Client: The target is [ribosomal protein bS18]-alanine N-acetyltransferase from Sporichthyaceae, possibly just one domain of it.

Target sequence: MELRPVRWWDIEELTGIEAVLFGVDAWTAETFWGELAGIPATRWYRAAVEGEEIVGYVGLAAIEGTGDVQTIAVRHDHQGTGLGGVLLGELLTQAQNAGCSEVLLEVRADNTAAIALYRRRDFVQIAERPQYYQDGVAALIMRREMSG

Starting binder sequence: DLFEVFVAVAKVFIKRARKIKDEERDDKLFKVLVKFYYEQKEKGNPNLTPEEMLEKMEKVLKENGLDEFIE

The predicted pose of the binder on its target:
Amino acid sequence: MELRPVRWWDIEELTGIEAVLFGVDAWTAETFWGELAGIPATRWYRAAVEGEEIVGYVGLAAIEGTGDVQTIAVRHDHQGTGLGGVLLGELLTQAQNAGCSEVLLEVRADNTAAIALYRRRDFVQIAERPQYYQDGVAALIMRREMSG
Amino acid sequence: DLFEVFVAVAKVFIKRARKIKDEERDDKLFKVLVKFYYEQKEKGNPNLTPEEMLEKMEKVLKENGLDEFIE
């Protein structure tokens, strides 16, 4: 398994993975194009690759000292292997290198596995947005303080 | 829709970029194409045909010194 920069020709494969993992909440190709256009000024994206296949990916927005986890995804057949933690760790290293004082994220309130991962990496819930997702599930807003 | 036409035409240049395999040139190509897309979107040009889109994209690529990606 290798981590490499996401390239614009990866977007079709990413949207395929998005559709399987997130259904109606999946990002569109246009969203990914917009995200990659911010590299390297405000965006950073990596893919986890086995052979020629993307098995996971992660994206950071870093603007004026605040990092945001834009997306973090692991294919079903690679979930429960620690890959989510590896991807999050790489993102946090990049946020540190970019001088971020904090990293924020939004996560479905019913995604107990993701919430547990974030808590183990020192994210703390700071807010909740009720009925944020299309199926009525709340989003939790979580924050990690960087350096200091 | 404008984005669908844009992507369909952009795939012509993706194929070329993958043969050239020059990361810096690929990054420049991508940024020029994205800038072009948002300029068209801002101008409200929703009815461009694939042929019109290709012609406009090739003009922009030439203006930016990216001729190696044109047929």

Consultant: None of these binders has been made or assayed, so every structure and outcome is computed rather than measured.

Client: What happens with leucine in place of the binder's Ala10 and arginine in place of its Val34?

Consultant: Predicted binding is weaker, and the starting sequence remains the working design. Ala10 grazes the target's Trp33, while Val34 rests against the target's Trp33 and Ala37. Larger side chains may crowd that surface, but the variant cannot be placed reliably on the target, so this is only an inference.

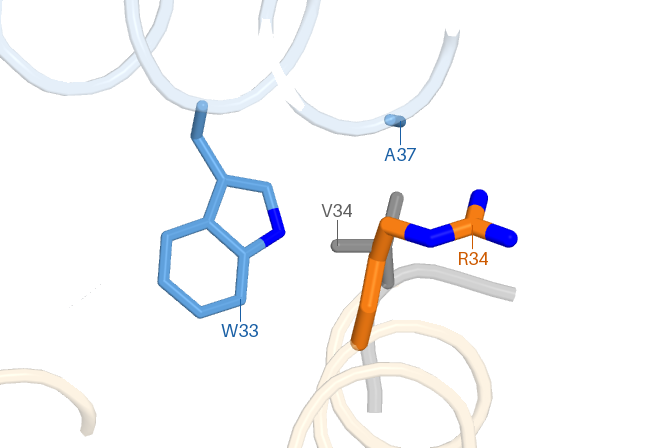
Arginine in place of binder Val34, with the old side chain gray, the new one orange, and target Trp33 and Ala37 blue. The close-ups each come from a single predicted structure, whose polar contacts are dashed; some don't hold up in repeat predictions, and the text doesn't count them.

Client: And glutamine in place of Tyr38, on the binder's second helix?

Consultant: Predicted binding is essentially unchanged, so Tyr38 stays. The tyrosine only brushes the target's Glu30 and Gly34, and glutamine makes no lasting contact, so there seems little to lose.

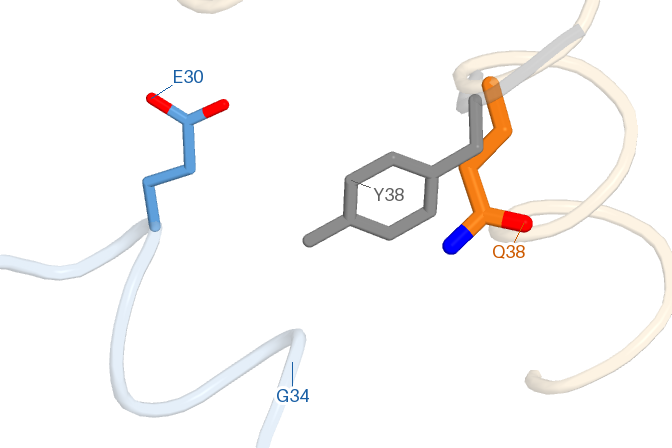
Glutamine in place of binder Tyr38, with target Glu30 and Gly34.

Client: What about tryptophan in place of Phe3, with isoleucine in place of Asp26?

Consultant: Predicted affinity is about the same, and neither is adopted. On the first helix, either ring covers the target's Ala29, Glu30 and Trp33. On the second, isoleucine keeps Asp26's contact with target Trp9 but loses its salt bridge to target Arg7, as does the neighboring Asp27. Those bridges may be dispensable, unless a gain elsewhere masks their loss.

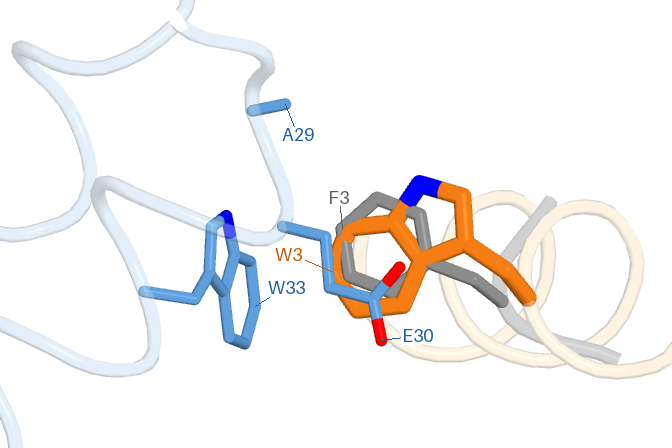
Tryptophan in place of binder Phe3, with target Ala29, Glu30 and Trp33.

Client: How does glutamate in place of Val7 fare alongside phenylalanine in place of Tyr38?

Consultant: Predicted affinity is much higher, and this becomes the working design. Phe38 settles against target Gly34, whose lack of a side chain lets a ring approach the helix closely. Position 7 trades a glancing contact with target Trp33 for one with target Ala29, and binder Ala10 now sits against Trp33. Closer seating may explain the gain, but neither replacement can be credited alone.

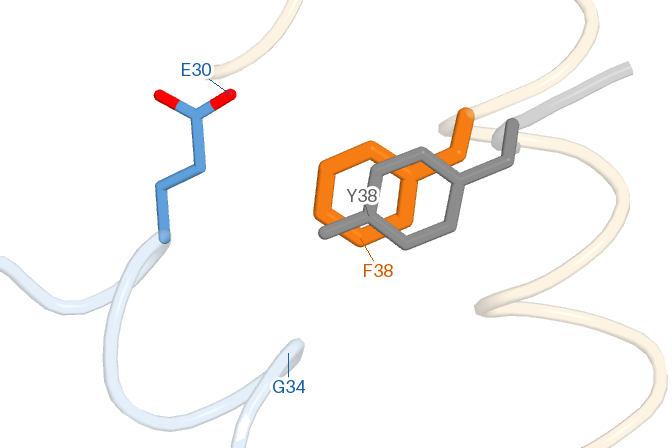
Phenylalanine in place of binder Tyr38, with target Glu30 and Gly34.

Client: What does histidine in place of Asp26 do?

Consultant: It is computed to be unfavorable, so aspartate stays. Both residues lie against the target's Trp9, and the contacts don't explain the difference.

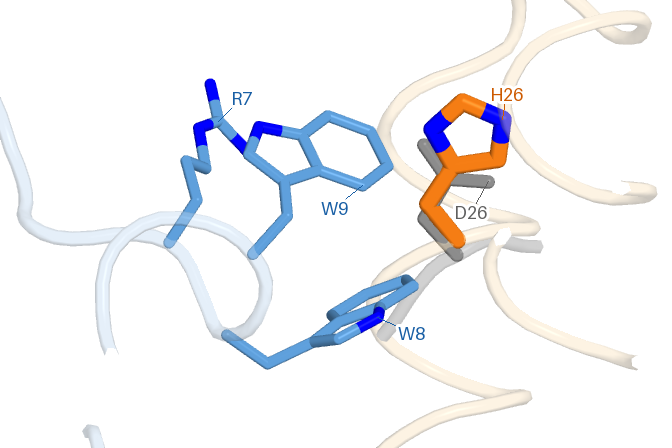
Histidine in place of binder Asp26, with target Arg7, Trp8 and Trp9.

Client: And leucine in place of the new Glu7?

Consultant: Predicted binding is reduced, and the working design keeps glutamate. Glu7 only skims target Ala29, whereas leucine leans on target Trp33, and binder Ala10 loses its contact with that ring. An added hydrophobic contact may come at the expense of a neighbor's fit.

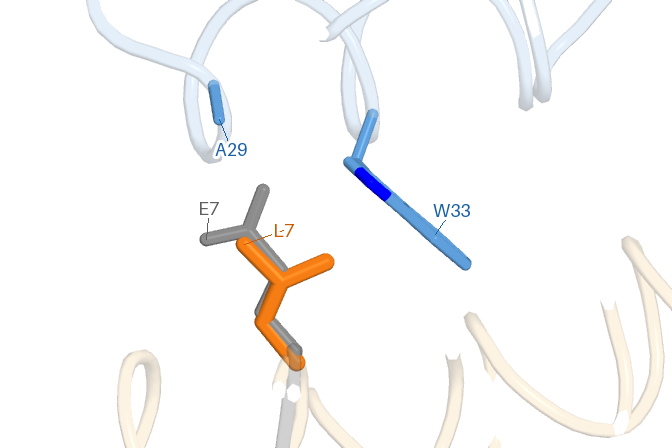
Leucine in place of binder Glu7, with target Ala29 and Trp33.

Client: Suppose we put glutamate in place of Ile14 and arginine in place of Lys31?

Consultant: Predicted binding is about level, and neither carries forward. Glu14 lies against the target's Trp8 and Trp9 as isoleucine does, presumably using its carbon stem. Arg31 keeps lysine's hydrogen bond to the backbone of target Ile39 and adds one to that of target Ala37, without evident net benefit.

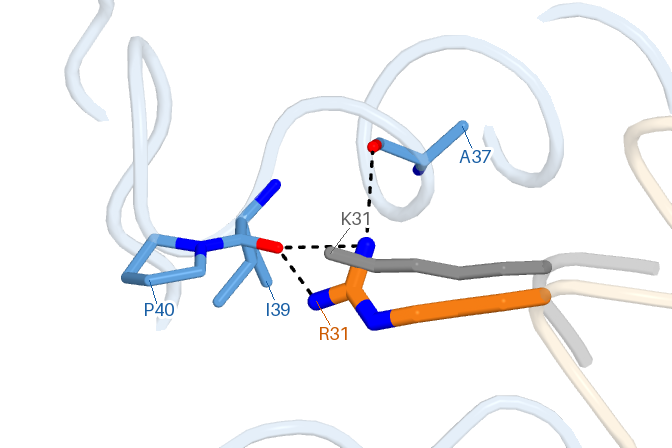
Arginine in place of binder Lys31, with target Ala37, Ile39 and Pro40.

Client: What about methionine in place of both Phe30 and Phe38?

Consultant: Predicted affinity is lower, so both rings stay. Binder Phe30 fills a hydrophobic patch formed by the target's Trp8, Trp33, Leu36 and Ala37, and methionine no longer reaches Ala37. Met38 loses touch with target Gly34, and binder Leu33 comes away from Trp8. Flexible side chains may seat the second helix less firmly, though either replacement could be responsible.

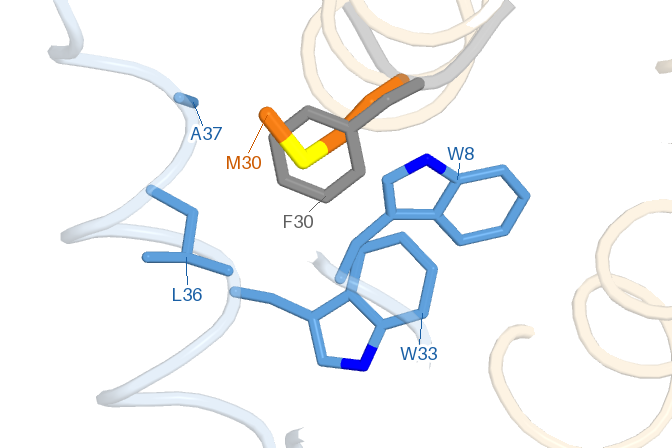
Methionine in place of binder Phe30, with target Trp8, Trp33, Leu36 and Ala37.

Client: And arginine in place of Lys31 again, now with glutamate in place of Tyr37?

Consultant: This pair is computed to be unfavorable and is dropped. Arg31 makes the same backbone bonds as before. Binder Tyr37 rests against target Glu30 and hydrogen bonds to it, whereas glutamate sets one negative charge beside another. Binder Phe38 also leaves target Gly34. Since arginine was tolerated earlier, repulsion at position 37 is the likelier cause.

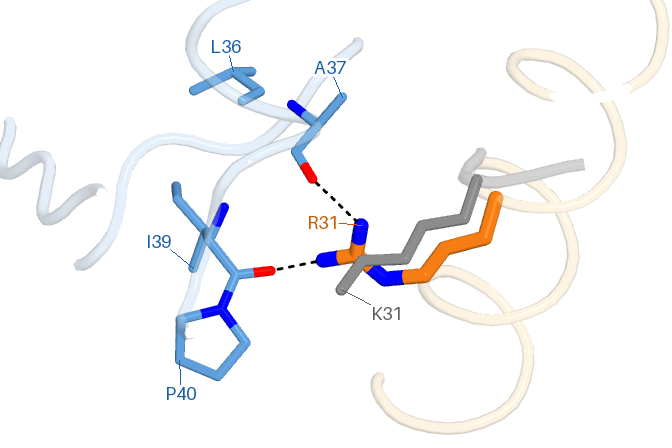
Arginine in place of binder Lys31, with target Leu36, Ala37, Ile39 and Pro40.

Client: How about valine in place of Phe30?

Consultant: Predicted binding is stronger, and Val30 joins the working design. Though smaller, it still reaches the target's Trp8, Trp33, Leu36 and Ala37. Binder Asp27 moves against target Ile39 and Pro40, while it and binder Glu23 lose their salt bridges to target Arg7, and binder Lys31 loses its bond to the Ile39 backbone. A compact side chain may let the helix nestle in well enough to outweigh those polar losses.

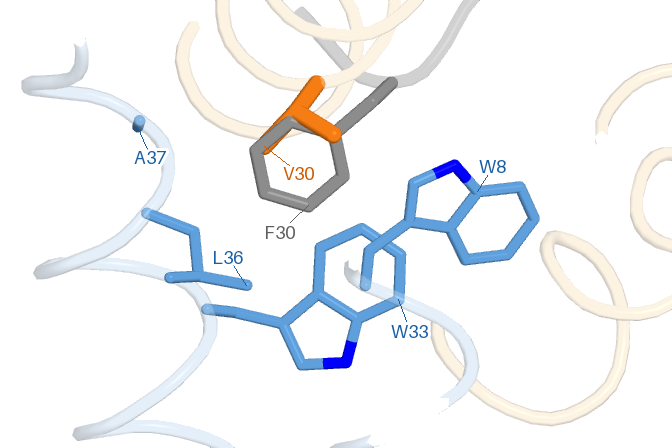
Valine in place of binder Phe30, with target Trp8, Trp33, Leu36 and Ala37.

Client: What follows from methionine in place of both Glu7 and Arg18?

Consultant: Predicted affinity is far lower, and the working design stands. Met7 presses on target Trp33, which glutamate only grazes, and binder Phe6 and Ala10 lose that ring, echoing the leucine variant. Met18 gives up arginine's contact with target Trp9 and just brushes target Trp8. Binder Asp27 regains target Arg7 but leaves Ile39. The first helix seems to be dislodged, perhaps by both replacements.

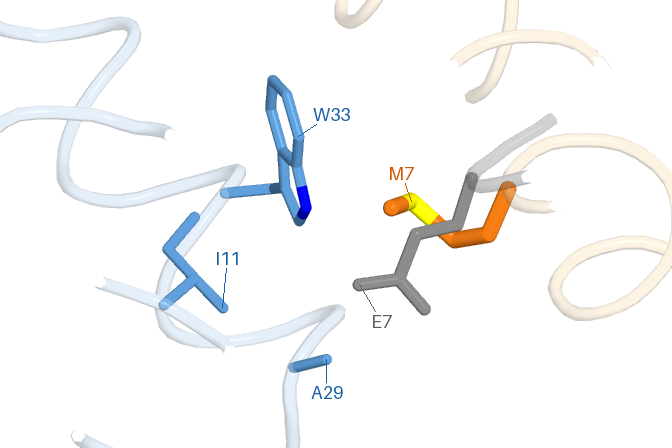
Methionine in place of binder Glu7, with target Ile11, Ala29 and Trp33.

Client: And lysine in place of Arg18, with glutamate in place of Lys21?

Consultant: Predicted binding is improved, and both enter the working design. Lys18 lies against target Trp9 as arginine does, keeping a positive charge by the aromatic ring. Position 21, in the binder's loop, only skims target Arg7 either way. A negative charge may suit that neighbor better, but the contacts don't account for the gain.

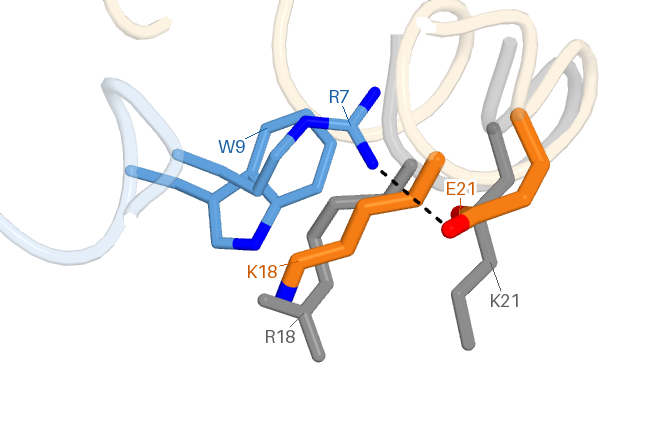
Lysine in place of binder Arg18 and glutamate in place of Lys21, with target Arg7 and Trp9.

Client: What about tyrosine in place of Ala10 and phenylalanine in place of Tyr37?

Consultant: Predicted binding is much weaker, so neither is kept. Tyr10 reaches target Trp8 as well as alanine's partner, Trp33, and binder Lys31 gains contact with target Ala37. Phe37 still lies against target Glu30 but has no hydroxyl to bond with it. The lost bond, crowding at position 10, or both could be the cause.

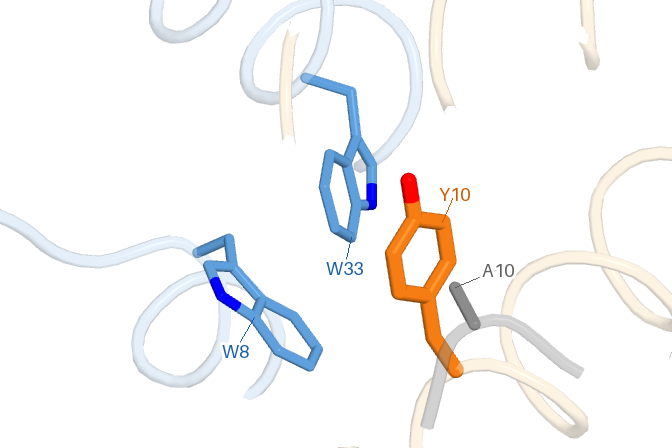
Tyrosine in place of binder Ala10, with target Trp8 and Trp33.

Client: And valine in place of Phe6, with proline in place of Glu23?

Consultant: The pair is computed to be strongly unfavorable and is set aside. In the working design, Phe6 rests on target Trp33 and Glu23 on target Pro5. No dependable bound structure emerges for the variant. Valine may be too short to reach the tryptophan, and proline could disturb the start of the second helix.

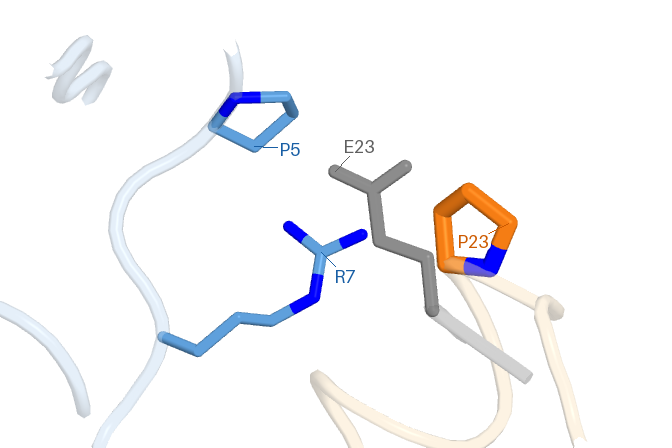
Proline in place of binder Glu23, with target Pro5 and Arg7.

Client: How do tyrosine in place of Phe13 and leucine in place of Glu21 do?

Consultant: Predicted affinity hardly moves, and the working design stays as it is. Tyr13 has a fainter contact with target Trp8 than phenylalanine does, while Leu21 reaches target Trp9 instead of skimming Arg7. Binder Asp26 swaps a hydrogen bond to Trp8 for plain contact. Gains and losses may cancel.

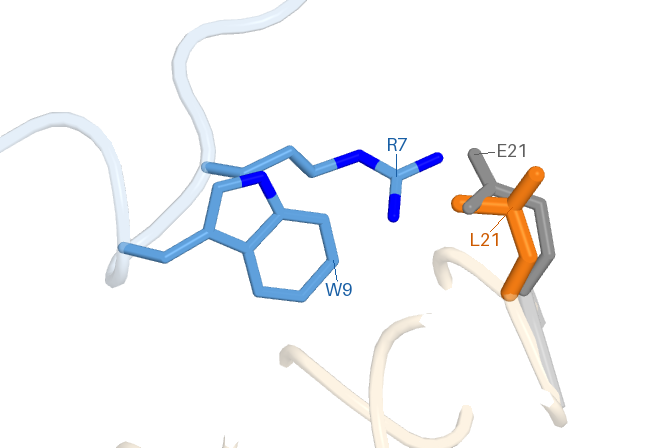
Leucine in place of binder Glu21, with target Arg7 and Trp9.

Client: And valine in place of Ile14?

Consultant: Predicted binding is effectively unchanged, so Ile14 remains. Valine still meets the target's Trp8 and Trp9, although binder Asp26 loses its hydrogen bond to Trp8. Taken with the glutamate variant, this suggests a tolerant position.

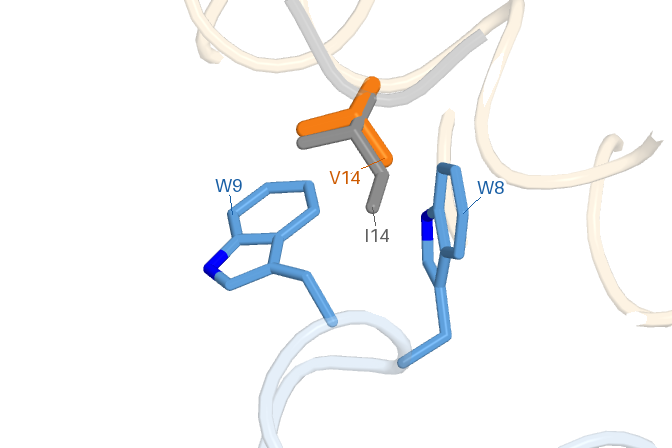
Valine in place of binder Ile14, with target Trp8 and Trp9.

Client: What about valine in place of Phe6, this time with arginine in place of Lys41?

Consultant: Predicted affinity is sharply lower, and both are discarded. Lys41 forms a salt bridge with target Glu30, which arginine could in principle keep, but the variant's position on the target is too uncertain to tell. Both variants with Val6 fare this way, which points to losing Phe6's contact with target Trp33, though neither isolates it.

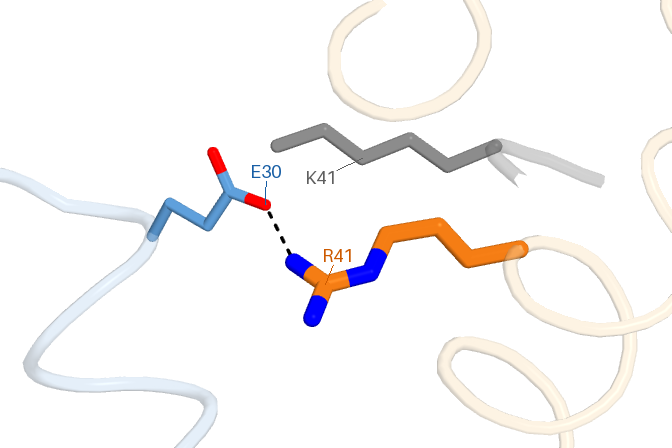
Arginine in place of binder Lys41, with target Glu30.

Client: Which design comes out best overall?

Consultant: The working design, carrying Glu7, Lys18, Glu21, Val30 and Phe38. Its predicted binding is much stronger than the starting binder's, and its interface is modelled with confidence.

Its sequence is: DLFEVFEAVAKVFIKRAKKIEDEERDDKLVKVLVKFYFEQKEKGNPNLTPEEMLEKMEKVLKENGLDEFIE

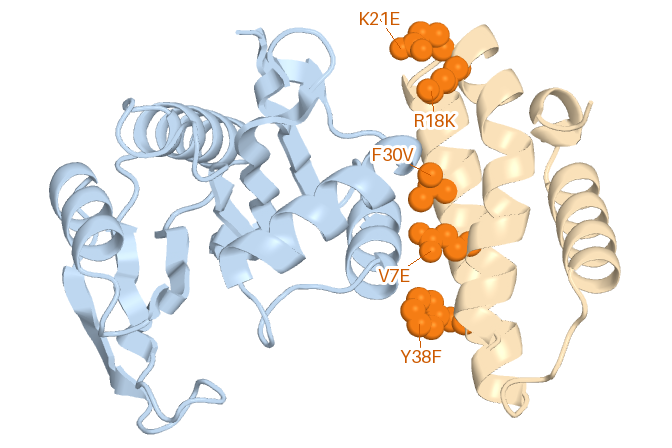
The whole final complex, with the target pale blue, the binder pale orange and the side chains that differ from the start as orange spheres.

Client: So what does this target want from a binder?

Consultant: The predictions favor close, largely hydrophobic cover for its Trp8, Trp9 and Trp33. On the binder's first helix, that means aromatic Phe3 and Phe6 and a small Ala10 against Trp33, with Phe13, Ile14 and Ala17 at Trp8 and Lys18 along Trp9. On the second, they favor Leu29 at Trp8, compact Val30 in the patch between the target's Trp8, Trp33, Leu36 and Ala37, and Val34 beside it.

Around that core, the favored design meets target Glu30 with the hydroxyl of Tyr37 and the positive charge of Lys41, target Glu12 with Lys11, and target Arg7 with Asp26. Binder positions 14, 21 and 31 appear more forgiving.

The predictions argue against leucine or methionine at binder position 7 and histidine at 26. Less certainly, since these replacements come in pairs, they disfavor bulk at 10 or 34, a small side chain at 6, and anything at 37 that drops the hydrogen bond or puts a negative charge beside the target's Glu30.